Changes to an antibody Fv designed against cytochrome c

The target was a cytochrome c from Pseudomonadota, or possibly one domain of it: MRLKTHFCTTALIALSASLLACQEPAEPEAPVPGRWYTATQASSGEGLFQAHCASCHGDRAQGLAEDWRKTDADGNYPPPPLNGSAHAWHHPMAVLQRTIVNGGAPVSGVMPGFGETLSEAEVRAVIAYFQSLWADETYARWQEINAR

The starting Fv, with VH and VL each numbered sequentially, was: VH: DVQLQESGPSLVKPSQTLSLTCSVTGDSLRGMAISWIRKFPGNRLEYMGYVAAGNYTYYNPSLKSRISITRDTSKNQYYLDLNSVTTEDTATYYCANGPLYYWGQGTLVTVSA VL: DIVLTQSPATLSVTPGNSVSLSCRASQSIDDYLHWYQQKSHESPRLLIKYASTLESGIPSRFRGRGRGTRFRLSINSVETEDFGMYFCQQSKLQPFTFGGGTKLEIK

This is the structural model for those sequences.
Amino acid sequence: MRLKTHFCTTALIALSASLLACQEPAEPEAPVPGRWYTATQASSGEGLFQAHCASCHGDRAQGLAEDWRKTDADGNYPPPPLNGSAHAWHHPMAVLQRTIVNGGAPVSGVMPGFGETLSEAEVRAVIAYFQSLWADETYARWQEINAR
Amino acid sequence: DVQLQESGPSLVKPSQTLSLTCSVTGDSLRGMAISWIRKFPGNRLEYMGYVAAGNYTYYNPSLKSRISITRDTSKNQYYLDLNSVTTEDTATYYCANGPLYYWGQGTLVTVSA
Amino acid sequence: DIVLTQSPATLSVTPGNSVSLSCRASQSIDDYLHWYQQKSHESPRLLIKYASTLESGIPSRFRGRGRGTRFRLSINSVETEDFGMYFCQQSKLQPFTFGGGTKLEIK
Repeated sequence: MRLKTHFCTTALIALSASLLACQEPAEPEAPVPGRWYTATQASSGEGLFQAHCASCHGDRAQGLAEDWRKTDADGNYPPPPLNGSAHAWHHPMAVLQRTIVNGGAPVSGVMPGFGETLSEAEVRAVIAYFQSLWADETYARWQEINAR
Repeated sequence: DVQLQESGPSLVKPSQTLSLTCSVTGDSLRGMAISWIRKFPGNRLEYMGYVAAGNYTYYNPSLKSRISITRDTSKNQYYLDLNSVTTEDTATYYCANGPLYYWGQGTLVTVSA
Repeated sequence: DIVLTQSPATLSVTPGNSVSLSCRASQSIDDYLHWYQQKSHESPRLLIKYASTLESGIPSRFRGRGRGTRFRLSINSVETEDFGMYFCQQSKLQPFTFGGGTKLEIK
């Protein structure tokens, strides 16, 4: 008895027909409950964050300066936490994306832009990762800001 | 799947500049941030600093006026320069990724007359 | 800078016995404490991240615990391959700092 696949290819006969693999479109992964991103996006974003962001922001986005609100000896603000304990949750998605793509130069910040290093999907994955570190309450506040 | 390898001279004279190269292989991580760490005789480890995108750098204040960390993204290479060395800079030098999860093999640099 | 103090400096053990190594931080570093092993002529190898998370490929006889200022690395039933140096490292604040190390040697 032959196992028939859906409607993607002609399912044929016998054990020989089982050599025809029916390749259905992969089901889209559901977002993490209550979040916009999927678990895969957050996981992929963790790898990218580790490679490009963690040296400055900490690998769990905790920030690495004693007081991120004070300038250093050169007059620059250190990289802030992105884990929800600072100001990242105040910005809608479009602003988060533009900040990563363009860096801090447009607002006199020293963060480099990543537009030539990271694709749009990769930038979103990075955001998914650090938002995955946000408490549900913080994310919900952001969600309201982002919906405006 | 990322590999890091340090290279450079094993002997440097006092007052000269110590210059090392970290070569990174692993195409998916091209342009990653790279840290430098050294281990002195007697097993003390010291974090030296990093370079990241846009040539953004952080230097340990203990080294601030003597250290320069740079990169050439077209070669996927990273460079450590330490000026005005003394015998106290004799150490094994390592490069590593930003959070220090994986390290190169290290290269011993001896500073001696 | 955050100072990490490791003790003991040297620990002699007969294979098969268990040991515990200490790392104390000069201020709270929450769980931002990592453990490395360095054998002779090798680079440091990450064993444990965030005080207690065992790195992939590391034997389950290694266990980390602690939070705040006091951390321990335990090795249950030490094997001959475990001898070498052990370092703790904090990633709470830059600059990252390391403990002075514990040498694990055969008794």

All structures and binding effects described here were predicted by computation, and none was measured in the laboratory.

The first candidate, VL Gln94Trp, appeared strongly detrimental to predicted binding. Both residues at this CDR-L3 position lay against target Leu64 and shared a backbone hydrogen bond with it, but with tryptophan the Fv shifted on the target. VH made new contacts with target Ser55, Cys56 and Pro79, while its losses included the backbone hydrogen bond from VH Ala33 to target Ala51 and the packing of VH Ala53 against target Phe114. The bulky indole probably fitted only by disturbing the rest of the interface. The starting design remained the incumbent.

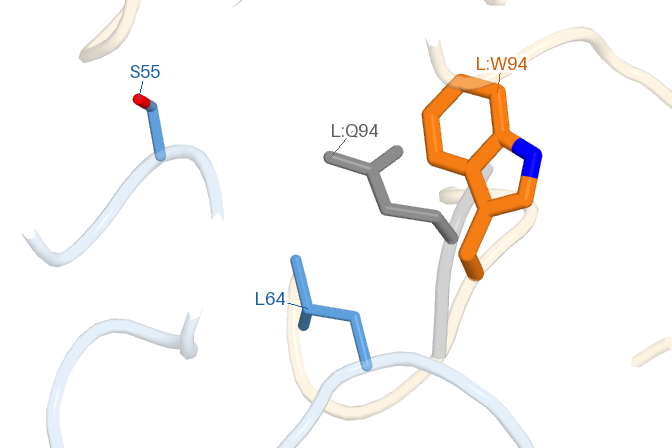
VL Gln94Trp is shown with target Ser55 and Leu64, with the old side chain in gray, the new one in orange and the target residues in blue. In every panel, a dashed line is a polar contact in that particular model; the text counts only contacts that most of the models share.

The VH Asn97Met variant was predicted to be less able to bind the target. In CDR-H3, asparagine had only grazed target Gln50, whereas the longer methionine rested against both Gln50 and Ala51. However, VH Pro99 lost contact with target Asp59, which suggested that the added packing came at the expense of the loop's fit. The change was dropped.

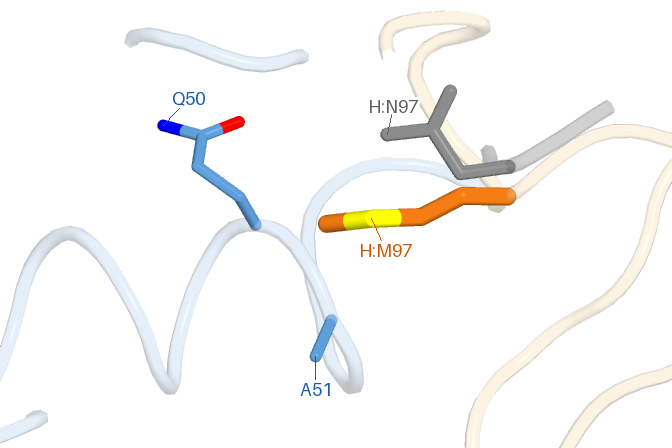
VH Asn97Met is shown with target Gln50 and Ala51.

With VH Tyr102Arg, the modelled binder held the target about as firmly as the incumbent did. This CDR-H3 tyrosine had brushed target Gln50, and arginine found no lasting partner. The position seemed too peripheral for the exchange of a ring for a charge to matter, and tyrosine stayed.

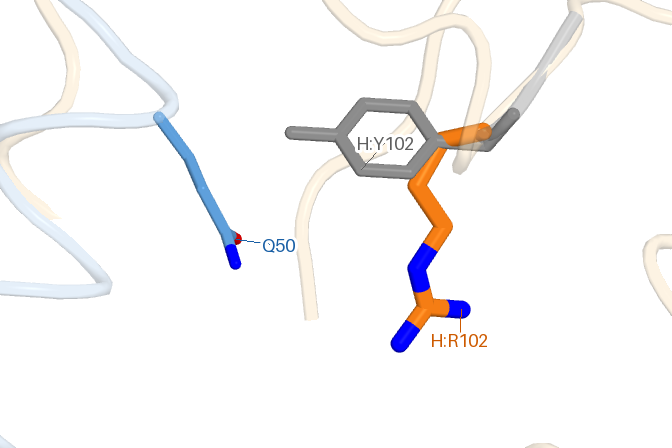
VH Tyr102Arg is shown with target Gln50.

The binder bearing VH Ala33Ile + VH Ala53Tyr was expected to stick to the target far worse than the incumbent. Ala33 in CDR-H1 had formed a backbone hydrogen bond with target Ala51, and Ala53 in CDR-H2 had nestled against target Pro112 and Phe114. With both enlarged, the Fv could not be placed reliably on the target. Crowding at these close approaches was a plausible cause, although neither change could be blamed individually. Both were discarded.

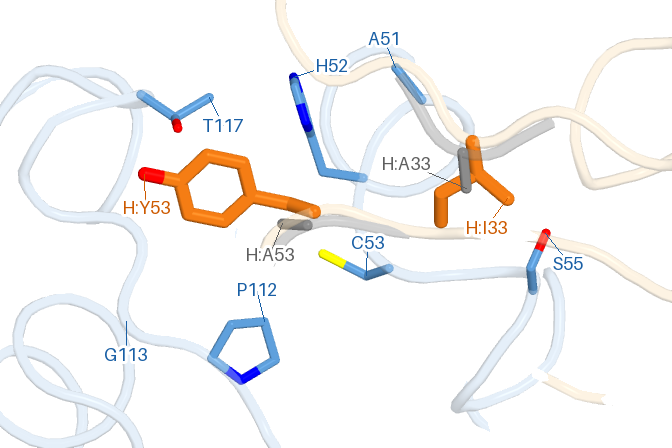
VH Ala33Ile + VH Ala53Tyr is shown with target Ala51, His52, Cys53, Ser55, Pro112, Gly113 and Thr117.

Given VL Ser91Ala + VL Leu93Gln, the Fv was predicted to bind the target more readily. In CDR-L3, Ser91 had scarcely reached target Gln62 and Leu64, whereas Ala91 hydrogen-bonded to Gln62 through its backbone. VL Leu93 had covered target Ala65 and Glu66, and glutamine kept only the Glu66 contact. VL His34 also gained a hydrogen bond to target Asp59. The smaller alanine may have let the loop settle closer, and a polar amide may have suited an acidic neighbor, but their contributions could not be separated. This candidate became the incumbent.

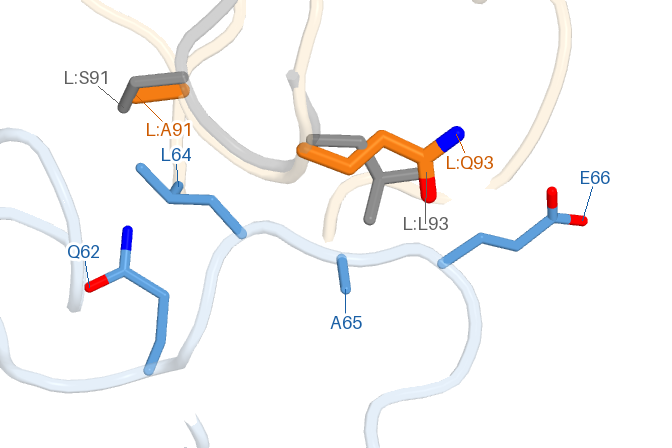
VL Ser91Ala + VL Leu93Gln is shown with target Gln62, Leu64, Ala65 and Glu66.

VL Tyr32Ala appeared detrimental to computed binding. The CDR-L1 tyrosine had lain against target Arg60 and Gln62, while alanine maintained no contact. The newly acquired hydrogen bonds, from VL His34 to target Asp59 and from VL Ala91 to target Gln62, also disappeared. The cost may therefore have come partly from unsettling neighboring residues. Tyrosine was retained.

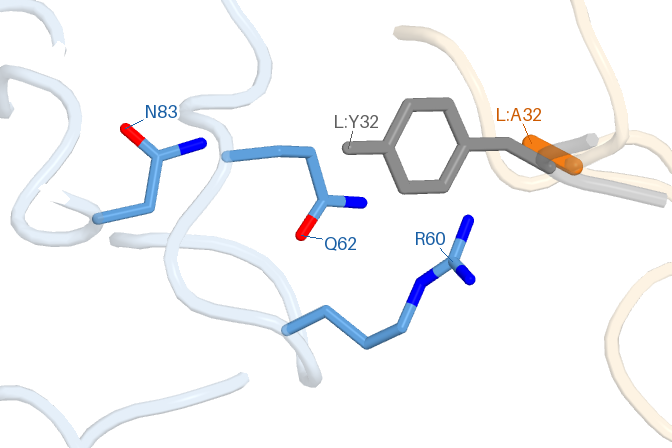
VL Tyr32Ala is shown with target Arg60, Gln62 and Asn83.

VH Ala52Ser was predicted to leave the Fv less able to bind. In CDR-H2, alanine had lightly touched target Ser55 and Cys56, and serine made similarly faint contact with Cys56 and Pro112. Elsewhere, VH Met32 parted from target Ala51, VH Ala53 from target Pro112, and VL His34 from target Asp59. A hydroxyl is costly to bury without a partner, and this one may have nudged its surroundings out of place. The incumbent stood.

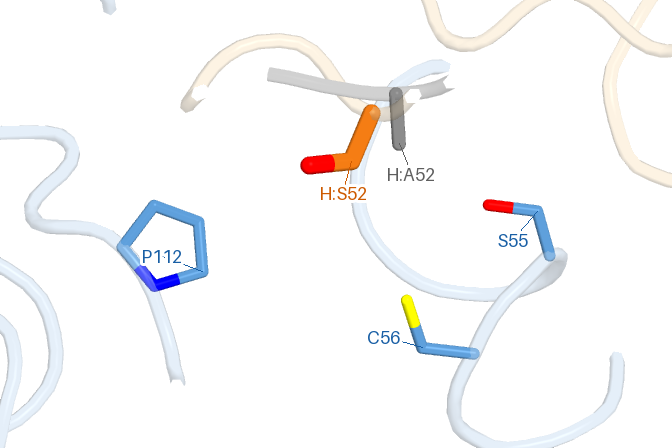
VH Ala52Ser is shown with target Ser55, Cys56 and Pro112.

With VH Leu29Trp, the binder was expected to hold the target about as firmly as before. Leucine in CDR-H1 had contacted target Ala51, and tryptophan extended that contact to Gly47 and Leu48. There was evidently room for a large ring, but the contacts did not explain why the wider coverage brought no gain. The change was not carried forward.

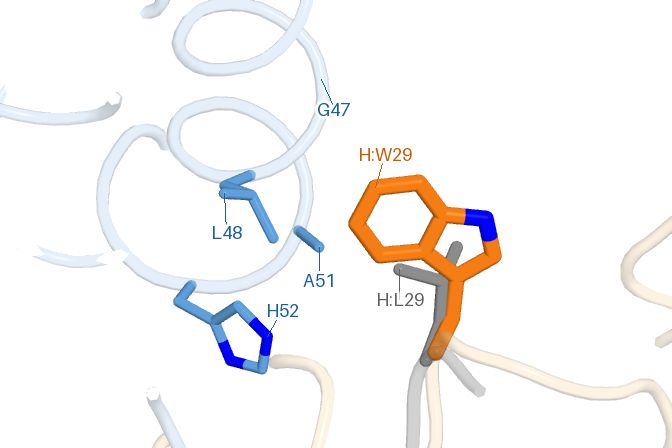
VH Leu29Trp is shown with target Gly47, Leu48, Ala51 and His52.

The binder bearing VH Pro99Gly was predicted to stick far worse than the incumbent. The CDR-H3 proline had fitted against target Gln50, Ala54 and Asp59. Glycine kept only a glancing contact with Gln50, and VH Tyr101 no longer rested on target Asp59. Proline restrains a backbone whereas glycine frees it, so the change probably removed both a packing surface and a brace for the loop. Proline was kept.

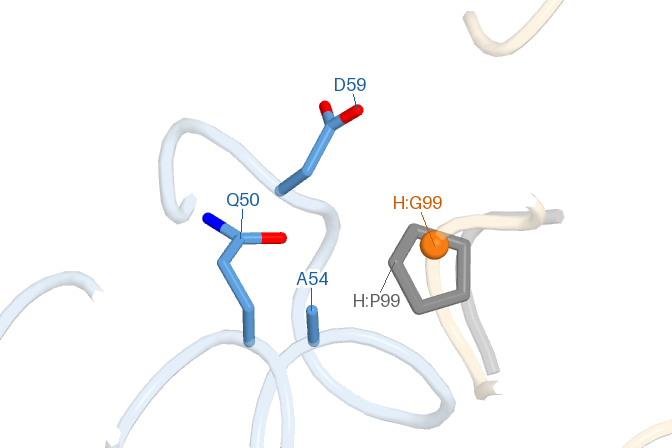
VH Pro99Gly is shown with target Gln50, Ala54 and Asp59.

Carrying VH Ala52Met + VL Lys92His, the modelled Fv bound the target less readily. Methionine replaced alanine's faint contacts with packing against target Cys56 and Phe114. In CDR-L3, histidine merely skimmed target Gly63 and Leu64, as lysine had. These contacts did not account for the decline, which could have come from either change, and neither was adopted.

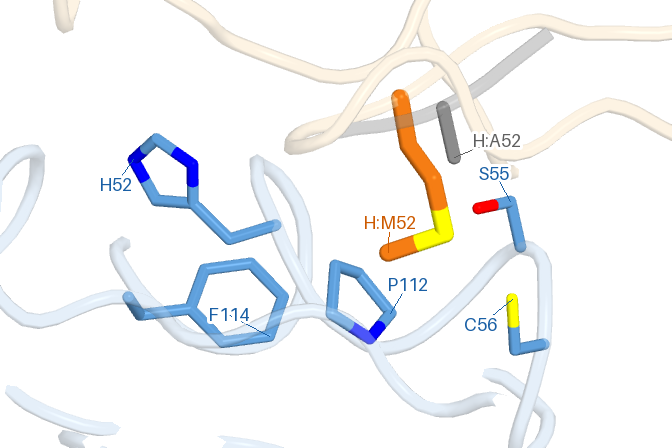
VH Ala52Met is shown with target His52, Ser55, Cys56, Pro112 and Phe114.

VH Met32Pro appeared beneficial to predicted binding. Proline sat against target Ala51 just as methionine had, but other parts of CDR-H1 gained interactions. The backbone of VH Leu29 hydrogen-bonded to target His52, and VH Arg30 formed a hydrogen bond to the backbone of target Thr117 and a salt bridge with target Glu122. Proline plausibly held the loop in a shape that presented these groups to their partners. This candidate became the incumbent.

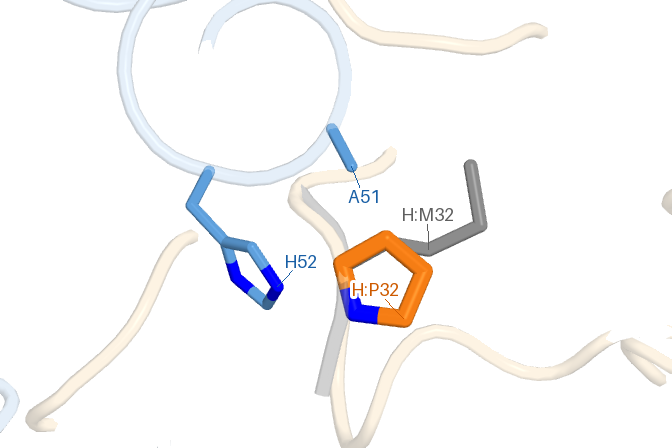
VH Met32Pro is shown with target Ala51 and His52.

The VL Gln93Asn variant was computed to be about as able to bind as the incumbent. Both amides lay against target Glu66, so this CDR-L3 contact seemed to tolerate a side chain shorter by one methylene. Glutamine stayed.

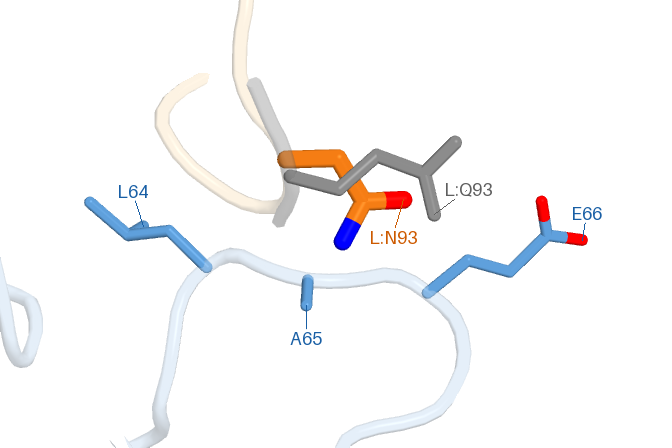
VL Gln93Asn is shown with target Leu64, Ala65 and Glu66.

With VL Tyr32Ser, the predicted hold on the target was about as firm as before. In this incumbent the tyrosine packed only against target Gln62, which serine still grazed, and no contacts were lost elsewhere. The ring was thus apparently dispensable here, despite the earlier result with alanine. Serine's hydroxyl may have suited the polar surroundings better, but the two changes were made on different incumbents, which clouded the comparison. Tyrosine remained.

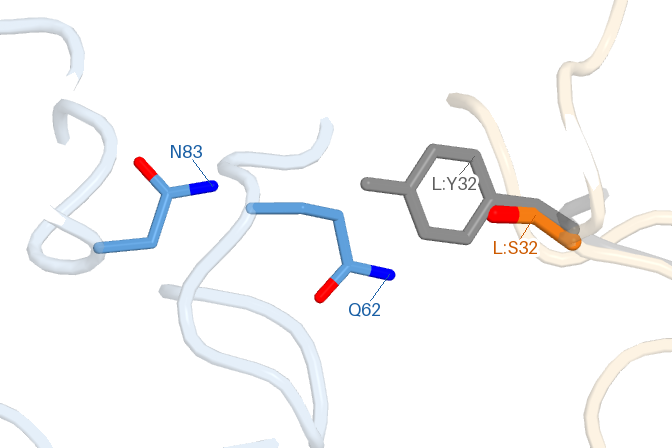
VL Tyr32Ser is shown with target Gln62 and Asn83.

The binder bearing VL Tyr50Trp was predicted to stick to the target better than the incumbent. The CDR-L2 tyrosine had rested on target Asp59 and Arg60, but no longer made the hydrogen bond to Asp59 seen in the starting design. Tryptophan preserved the packing and restored such a bond. Its indole likely offered a broad face for packing and a well-placed NH donor for the aspartate. The change was kept.

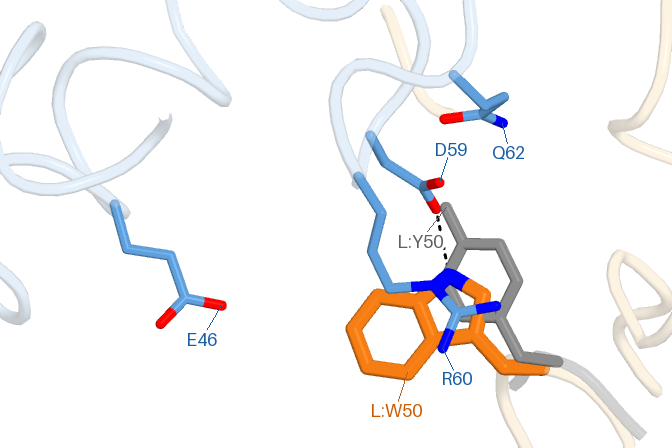
VL Tyr50Trp is shown with target Glu46, Asp59, Arg60 and Gln62.

That candidate was the best overall, combining VH Met32Pro + VL Tyr50Trp + VL Ser91Ala + VL Leu93Gln. Its interface was modelled with confidence, and its predicted binding was far better than that of the starting design. Its sequence was: VH: DVQLQESGPSLVKPSQTLSLTCSVTGDSLRGPAISWIRKFPGNRLEYMGYVAAGNYTYYNPSLKSRISITRDTSKNQYYLDLNSVTTEDTATYYCANGPLYYWGQGTLVTVSA VL: DIVLTQSPATLSVTPGNSVSLSCRASQSIDDYLHWYQQKSHESPRLLIKWASTLESGIPSRFRGRGRGTRFRLSINSVETEDFGMYFCQQAKQQPFTFGGGTKLEIK

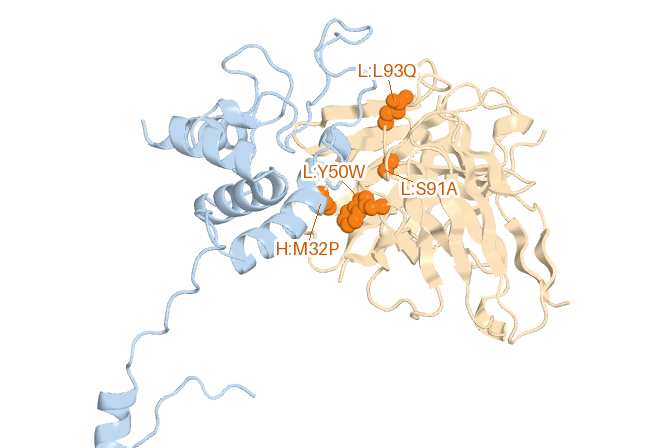
The whole final complex is shown with the target in pale blue, the binder in pale orange and the side chains that differ from the start as orange spheres.

Against this target, the predictions favored compact or rigid residues along the helix around target Ala51 and Ala54, and beside target Pro112 and Phe114. These were proline at VH positions 32 and 99 and, on less direct evidence, alanine at VH positions 33 and 53. Target Asp59 was best served by ring-bearing hydrogen-bond donors, namely VL Trp50, VL His34 and VH Tyr101. Along the target loop from Gln62 to Glu66, the favored arrangement was VL Ala91 together with an amide at VL position 93, while VL Gln94 and VL Phe96 met target Leu64. Aromatic packing by VH Tyr50 and VH Tyr56 around target Cys56, and salt bridges from VH Arg30 to target Glu122 and from VL Asp31 to target Arg60, completed the interface, though these residues were never varied.

The predictions disfavored tryptophan at VL position 94, glycine at VH position 99 and the joint enlargement of VH positions 33 and 53 most strongly. They also counted against methionine at VH position 97, serine at VH position 52 and alanine at VL position 32. Added packing alone brought no predicted gain, and the favored changes were those that added hydrogen bonds or a salt bridge while largely preserving the existing fit.